# Mutational analysis of a minibinder against a phosphatase-like domain

Target sequence: MSHQVSITGQITPDQVPMIAENGFKTIINNRPDGEEPNQPTSAEIAAAAEKAGLAYKEVSFAGSELNQTHVEEFADFFNQAAQPILIFCRTGSRSTGIYEAAKRMDLLDD

Starting minibinder, 77 residues: SPKDRSYLFPGFFKRDGENRMATFVLKGGKLRKVEEKPFLGEVDESKPDDNFVAVDAPGLDLKAVRKEIEEIIKKNQ

Co-folded model of the target and the binder:
């Protein structure tokens, strides 16, 4: 099984160097800013990713607001992104949801 | 036609101390569970909106769908 994808809960900017050291090339963020106090922002994580040489994309949504456009945007970026890819939200649930939706819609290049 | 469309709802729940996910499909007014498997992320029961994803479902009563999903999960224990 080509497991070039990992899905996890919220990461911090301080973790991004280790993520890069572990061989990841791309981070995808599915979590909207401002959901909890002291939540790292997308911009902070993007800046850390840039410093570490990682590609970064935000496709964020609330769980009740995932639509076809989100899934297509996610899939388009996913298909072009350097692997391995780390995908995160708060708990991993939304990231798993959009990934599974993209797979069921047959939008992911394997 | 809305009757012929399938709607997809990934759901995340705990069962016997283990985190699980399943995809729930609504078609023709019937909601059924497909593809249950272990979930390696976190299930936070204090924030139930994070344990449910509605894929491209504008116009559906999502509170009602979530309640029906919760009943399916409960009955399958």
């Amino acid at each position: 099984m080509s497991h070039q994808v990992s899905i996890t809960g919220q990461i911090t900017p301080d973790q991004v160097p280790m993520i890069a050291e572990n061989g990841f090339k791309t981070i995808i963020n599915n979590r909207p800013d401002g959901e909890e106090p002291n939540q790292p922002t997308s911009a902070e994580i993007a800046a850390a990713a840039e410093k570490a040489g990682l590609a970064y994309k935000e496709v964020s949504f609330a769980g009740s607001e995932l639509n076809q456009t989100h899934v297509e945007e996610f899939a388009d970026f996913f298909n072009q992104a350097a692997q391995p890819i780390l995908i995160f939200c708060r708990t991993g649930s939304r990231s798993t949801g959009i990934y599974e939706a993209a797979k069921r819609m047959d939008l992911l290049d394997d | 036609s809305p009757k012929d469309r399938s709607y997809l709802f990934p759901g995340f729940f705990k069962r016997d101390g283990e985190n699980r996910m399943a995809t729930f499909v609504l078609k023709g007014g019937k909601l059924r569970k497909v593809e249950e498997k272990p979930f390696l992320g976190e299930v936070d029961e204090s924030k139930p909106d994070d344990n449910f994803v509605a894929v491209d479902a504008p116009g559906l009563d999502l509170k009602a769908v979530r309640k029906e999903i919760e009943e399916i999960i409960k009955k399958n224990q």

The target was the beta-lactamase hydrolase-like protein phosphatase-like domain-containing protein. Its site comprised a helical face from Ser93 to Met105, the preceding Arg90–Gly92 loop, a neighbouring stretch from Gly63 to Val71, and Glu36. The starting binder laid its strands across the helix, while its loops reached the target's Arg90 and Thr91. Backbone hydrogen bonds joined binder Glu42, Ala54 and Asp56 to target Thr91, Gly63 and Leu66, respectively.

Nothing was measured experimentally: all structures and effects on binding were computational predictions. Each candidate was made from, and compared with, the best design up to that point, called the current lead.

## K47R

With K47R made, recognition of the target was predicted to continue essentially unaltered. Lys47, in a binder loop, formed a salt bridge with target Glu36 while lying near the like charge of target Arg90. Arginine preserved both the attraction and the repulsion and also leaned against Arg90, while binder Leu8 lost contact with target Ala101. The two basic residues appeared interchangeable, and the starting design remained the current lead.

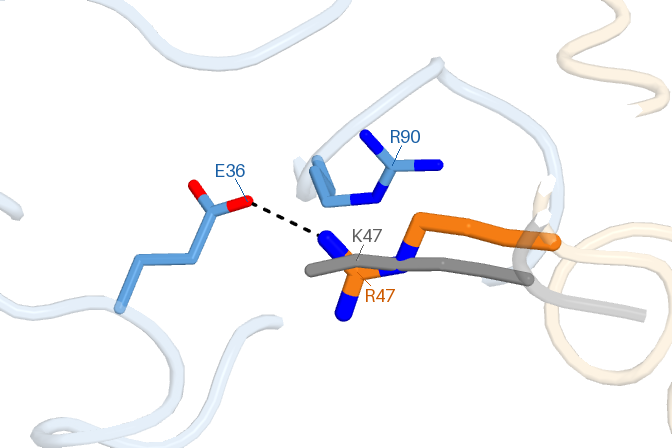
K47R beside target Glu36 and Arg90, with the old side chain in gray, the new one in orange and target residues in blue. In every panel, a dashed line is a polar contact in that particular model; the text goes by what most predictions agree on, which may be fewer bonds.

## F39Y and E42F

The modelled interaction was largely undisturbed by F39Y and E42F, both in binder loops. Tyr39 kept the ring contact with target Gly92 and Ser93 and added hydrogen bonds to the backbone of Thr91 and Ser93. Phe42 retained backbone pairing with target Thr91 but lost a further hydrogen bond to it, and binder Asp50 lost its salt bridge to target Arg94. Gains and losses may have cancelled. Neither mutation was kept.

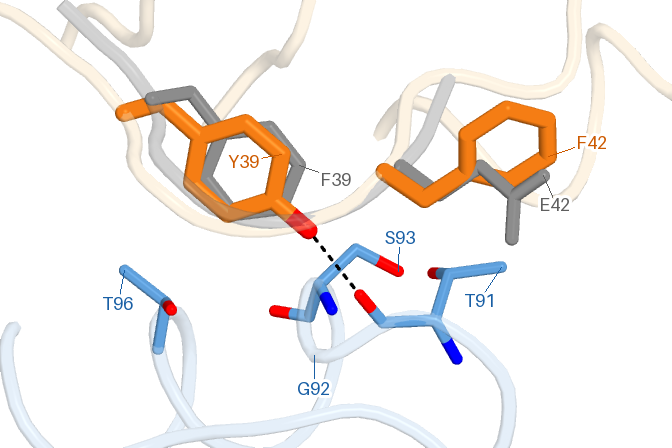
F39Y and E42F with target Thr91, Gly92, Ser93 and Thr96.

## G11A

When G11A was introduced, the prediction was tighter binding. Neither glycine nor alanine at this position in the binder's first strand made steady contact with the target, and binder Asp50 lost its salt bridge to target Arg94, so the contacts did not explain the gain. Alanine may have steadied the strand by restricting its backbone. This candidate became the current lead.

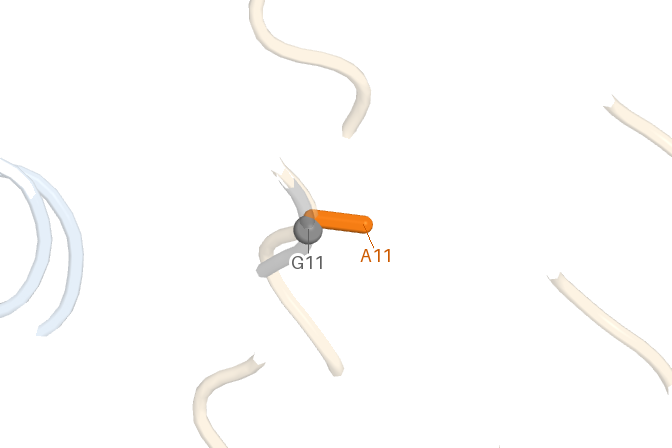
G11A, with no target residue near enough to be drawn.

## T23V and V65I

Predicted affinity after T23V and V65I stood above that of the current lead. In the binder's second strand, Val23 rested against target Arg104 as threonine had, perhaps offering a better nonpolar match to the arginine's aliphatic stem. Position 65, in the binder's helix, had no lasting target contact before or after, so any effect there was presumably indirect. Their contributions could not be separated, and both were carried forward.

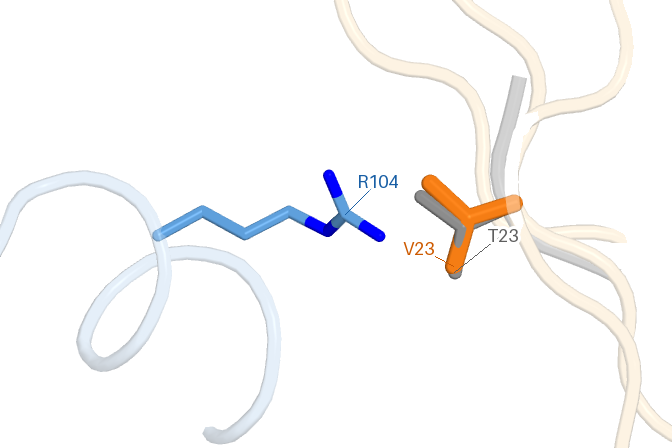
T23V next to target Arg104.

## F12R and K47L

For the variant with F12R and K47L, the interface was predicted to bind far worse. Phe12, in the binder's first strand, had covered target Ser93 and Thr96, and binder Lys47 had paired with target Glu36. The new complex could not be modelled reliably, leaving its contacts unknown. Replacing the aromatic ring with a charge, removing the salt bridge, or both could have been responsible. The pair was discarded.

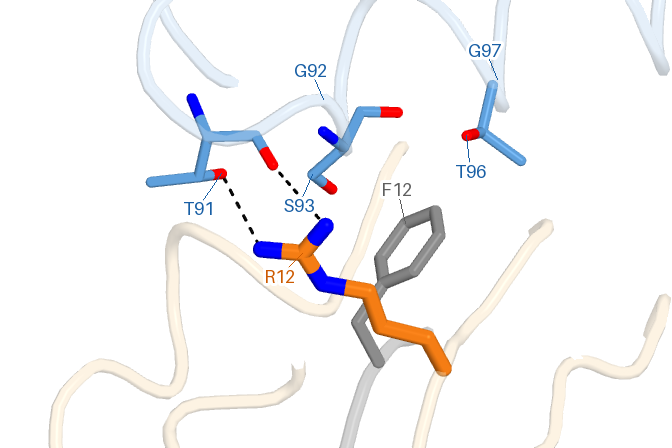
F12R with target Thr91, Gly92, Ser93, Thr96 and Gly97.

## D44Q

Once D44Q was made, computed recognition of the target deteriorated sharply. Asp44, in a binder loop, had lain against target Arg90 and formed a salt bridge with it, whereas neutral glutamine only grazed Arg90 and Thr91. Binder Lys47 gained contact with Arg90 and binder Asp50 regained its bridge to target Arg94, but these did not compensate. The negative charge at position 44 therefore appeared important, and aspartate was retained.

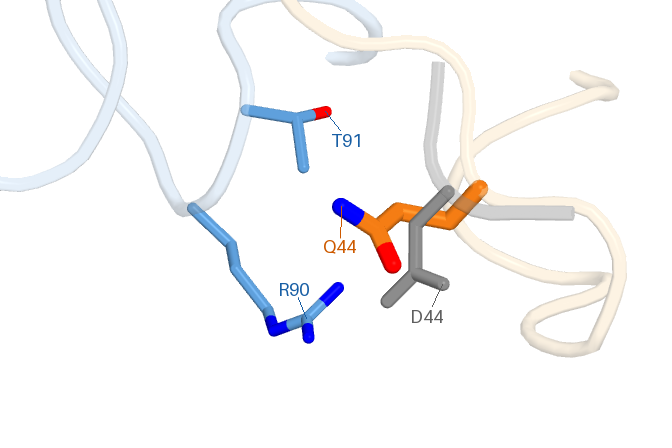
D44Q beside target Arg90 and Thr91.

## P10F

Due to P10F, the predicted interaction was reinforced. Pro10, in the binder's first strand, had touched only target Gly97; phenylalanine extended over Gly97, Glu100 and Ala101. Glycine and alanine leave room on a helix surface, which the ring plausibly filled. Elsewhere, binder Lys47 met target Arg90 and binder Asp50 bridged to target Arg94, while binder Met21 and Val53 left target Glu100 and Leu66, respectively. P10F joined the current lead.

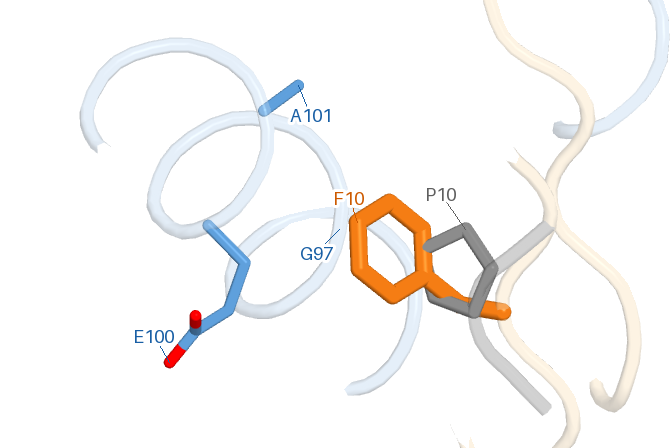
P10F with target Gly97, Glu100 and Ala101.

## F10N

Introducing F10N gave looser predicted binding. The smaller, polar asparagine merely brushed target Gly97 and Glu100 and no longer reached Ala101. This supported the inference that the patch favored a broad nonpolar surface, and the binder kept Phe10.

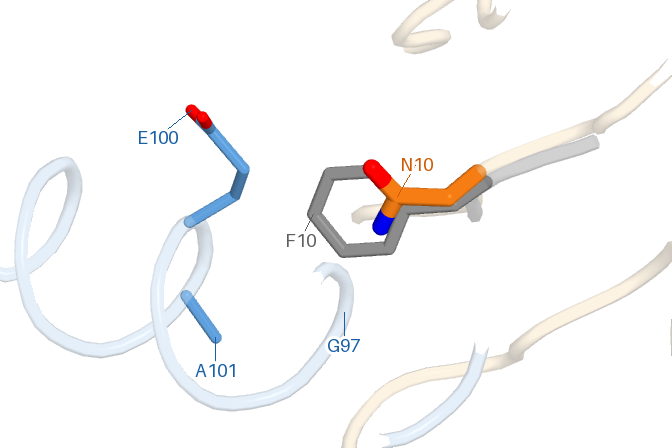
F10N with target Gly97, Glu100 and Ala101.

## F10K and E18K

Computed affinity after F10K and E18K stood far below that of the current lead. Binder Lys10 touched target Gly97 and Glu100 but lost Ala101 and formed no salt bridge with the glutamate. Binder Met21 and Val23 also parted from target Thr96 and Arg104. Position 18, in the binder's second strand, had no steady target contact in either form. Loss of the ring was a plausible cause, although the charge reversal could have contributed. Both were rejected.

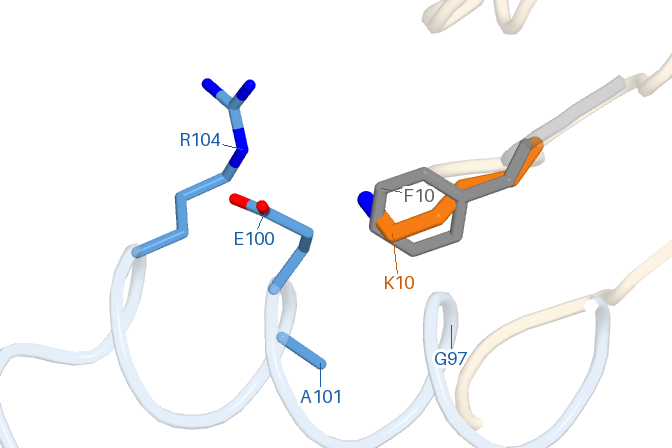
F10K with target Gly97, Glu100, Ala101 and Arg104.

## V23W and L62S

For the variant carrying V23W and L62S, the modelled interface bound much worse. Binder Trp23 still lay against target Arg104, but binder Leu8 lost that residue, possibly crowded out by the indole. In the binder's helix, Ser62 gave up the contact leucine had made with target Ser64. Renewed contact between binder Val53 and target Leu66 did not offset the damage. Either mutation might have caused it, and neither was adopted.

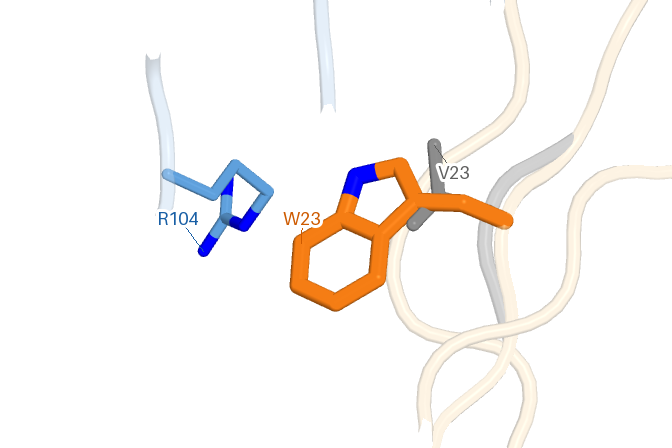
V23W next to target Arg104.

## V55Y

With V55Y in place, recognition of the target was expected to remain about the same. Val55, in the binder's fourth strand, had contacted target Leu66 and Ala101. Tyrosine kept Leu66 and exchanged Ala101 for Asn67, Gln68, Val71 and Met105, while binder Asp56 lost its hold on target Asn67 and Gln68. The larger residue seemed to gain surface at its neighbour's expense, and valine stayed.

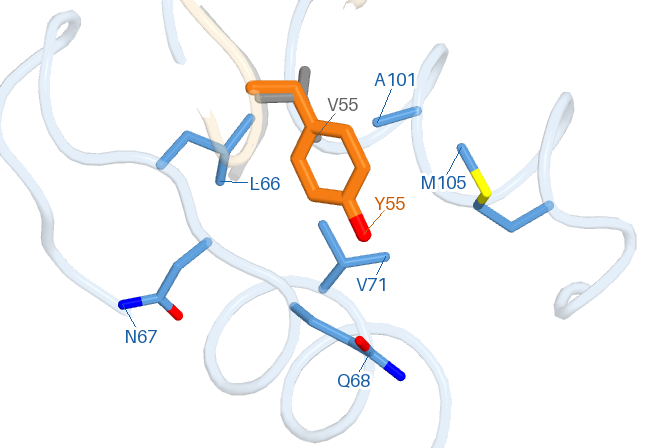
V55Y among target Leu66, Asn67, Gln68, Val71, Ala101 and Met105.

## V23D and V53F

Due to V23D and V53F together, the predicted interaction was severely undermined. Binder Asp23 added a salt bridge to the existing contact with target Arg104. In the binder's fourth strand, Phe53 reached target Phe61, Ser64 and Ser93 as well as Arg94, which valine had touched. Beside it, binder Ala54 shifted its backbone pairing from target Gly63 to Ser64 and Leu66. This rearrangement, or the cost of desolvating aspartate, may have outweighed the new contacts. The current lead was unchanged.

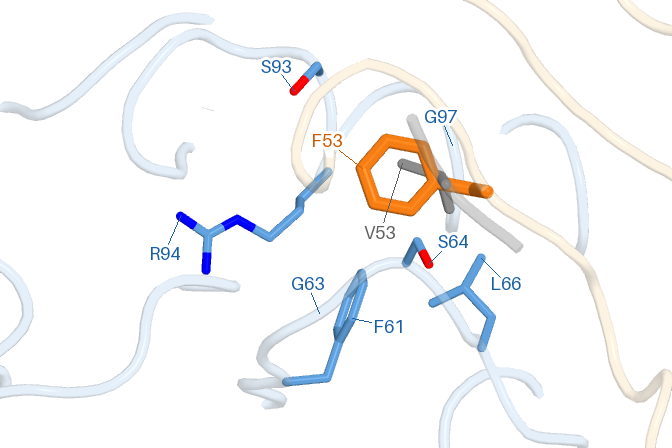
V53F with target Phe61, Gly63, Ser64, Leu66, Ser93 and Arg94.

## F39Y

When F39Y was introduced alone, predicted binding held steady. The binder's tyrosine again hydrogen-bonded to the backbone of target Thr91 and Ser93, and it added Thr96 to the ring's contacts with Gly92 and Ser93. Such bonds may only have replaced those otherwise made with water. Phenylalanine was kept.

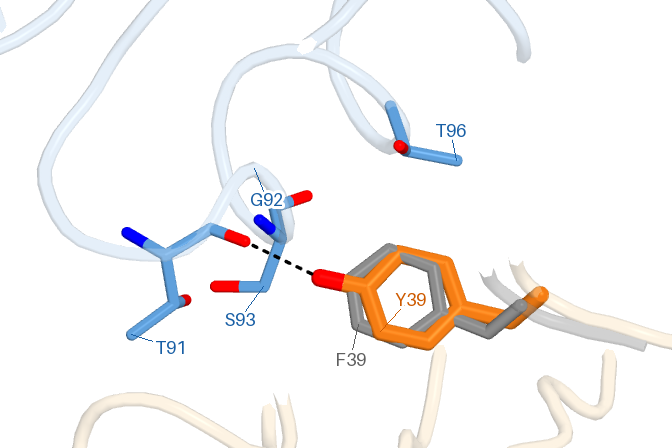
F39Y with target Thr91, Gly92, Ser93 and Thr96.

## F12W and F52L

Expected affinity after F12W and F52L stood below that of the current lead. Binder Trp12 kept target Ser93 and Thr96 and added Gly97, while position 52, in the binder's fourth strand, only skimmed target Gly63 before and after. Binder Lys47 lost its salt bridge to target Glu36. Binder Asp49 gained contacts with target Ala62 and Gly63 but approached the like charge of target Glu35. These electrostatic changes may have been costly, though neither mutation could be singled out. Both were dropped.

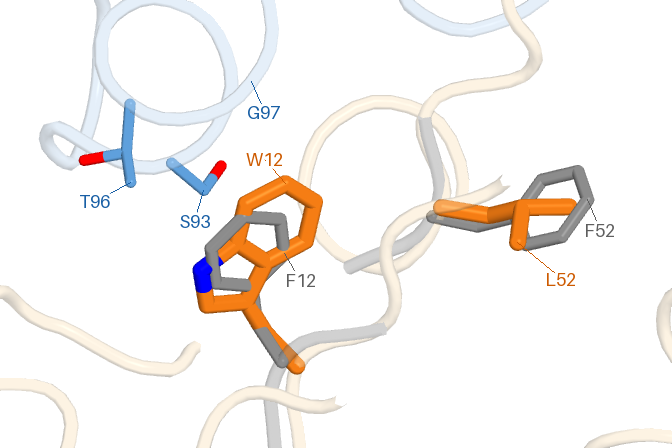
F12W and F52L, with target Ser93, Thr96 and Gly97.

## V53F

For the V53F single variant, the computed interface bound worse. The ring again extended beyond target Arg94 to Phe61, Ser64 and Ser93, but binder Ala54 and Asp56 lost hydrogen bonds to the backbone of target Gly63 and Gln68. Its bulk probably disturbed the seating of the strand, and valine was retained. The decline was milder than with V23D included, suggesting that aspartate had imposed a further cost despite its salt bridge.

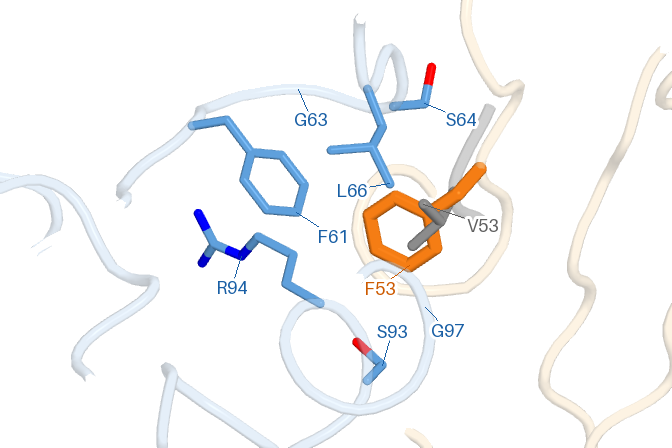
V53F among target Phe61, Gly63, Ser64, Ser93 and Arg94.

## D50Q and F52T

Once D50Q and F52T were made, predicted recognition of the target deteriorated. Asp50, in a binder loop, had formed salt bridges with target Arg90 and Arg94, and its backbone had bonded to target Ser93. Glutamine made only a hydrogen bond to Arg90, and binder Asp56 also lost target Gln68. Binder Thr52, like phenylalanine, scarcely met target Gly63. The lost charge was the likelier cause, although it was not isolated. Neither mutation was kept.

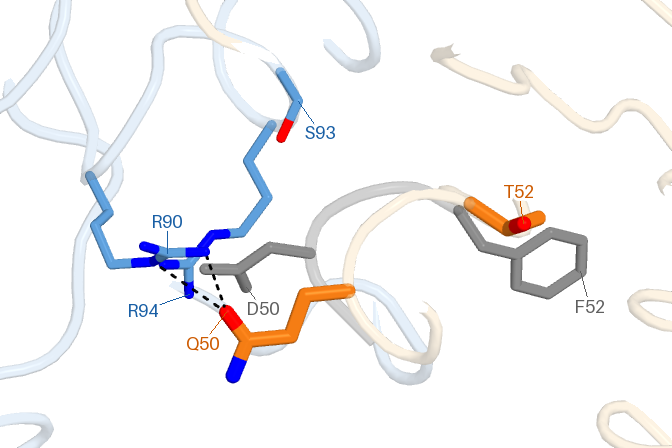
D50Q and F52T, with target Arg90, Ser93 and Arg94.

## The resulting design and the preferences of the site

The best design overall carried P10F, G11A, T23V and V65I. It was predicted to bind far better than the starting design, and its interface was modelled with confidence.

Final sequence: SPKDRSYLFFAFFKRDGENRMAVFVLKGGKLRKVEEKPFLGEVDESKPDDNFVAVDAPGLDLKAIRKEIEEIIKKNQ

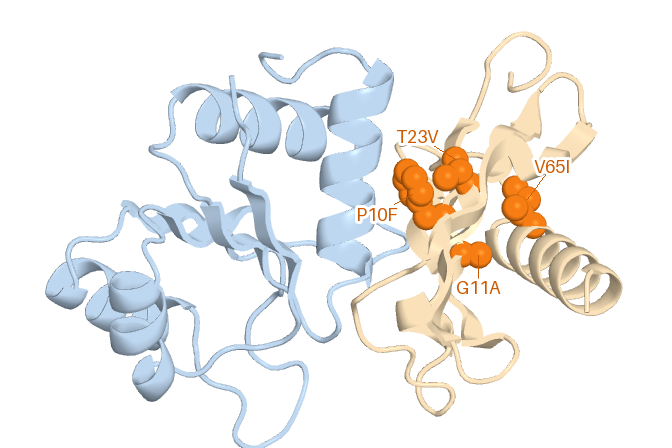
The whole final complex, with the target in pale blue, the binder in pale orange and the mutated side chains as orange spheres.

Along the target helix, the predictions favored nonpolar cover. The clearest case was phenylalanine at binder position 10, over target Gly97, Glu100 and Ala101. Binder Phe12 covered target Ser93 and Thr96, and binder Val23 met target Arg104, although these positions were varied only in paired mutations. Binder position 39 accepted phenylalanine or tyrosine. Away from direct contact, alanine was favored over glycine at position 11, while Ile65 was supported only together with Val23.

Around target Arg90 and Arg94, the predictions favored acidic partners: aspartate at binder position 44 and probably at 50. Either lysine or arginine at position 47 could pair with target Glu36. Along target Gly63 to Gln68, they favored a compact valine at binder position 53, which preserved the hydrogen bonds of Ala54 and Asp56, whereas position 55 tolerated tyrosine without benefit.

The predictions argued against neutralizing those aspartates, placing polar or charged residues on the nonpolar strand positions, and adding bulk that won new contacts at the expense of existing bonds to the target's backbone.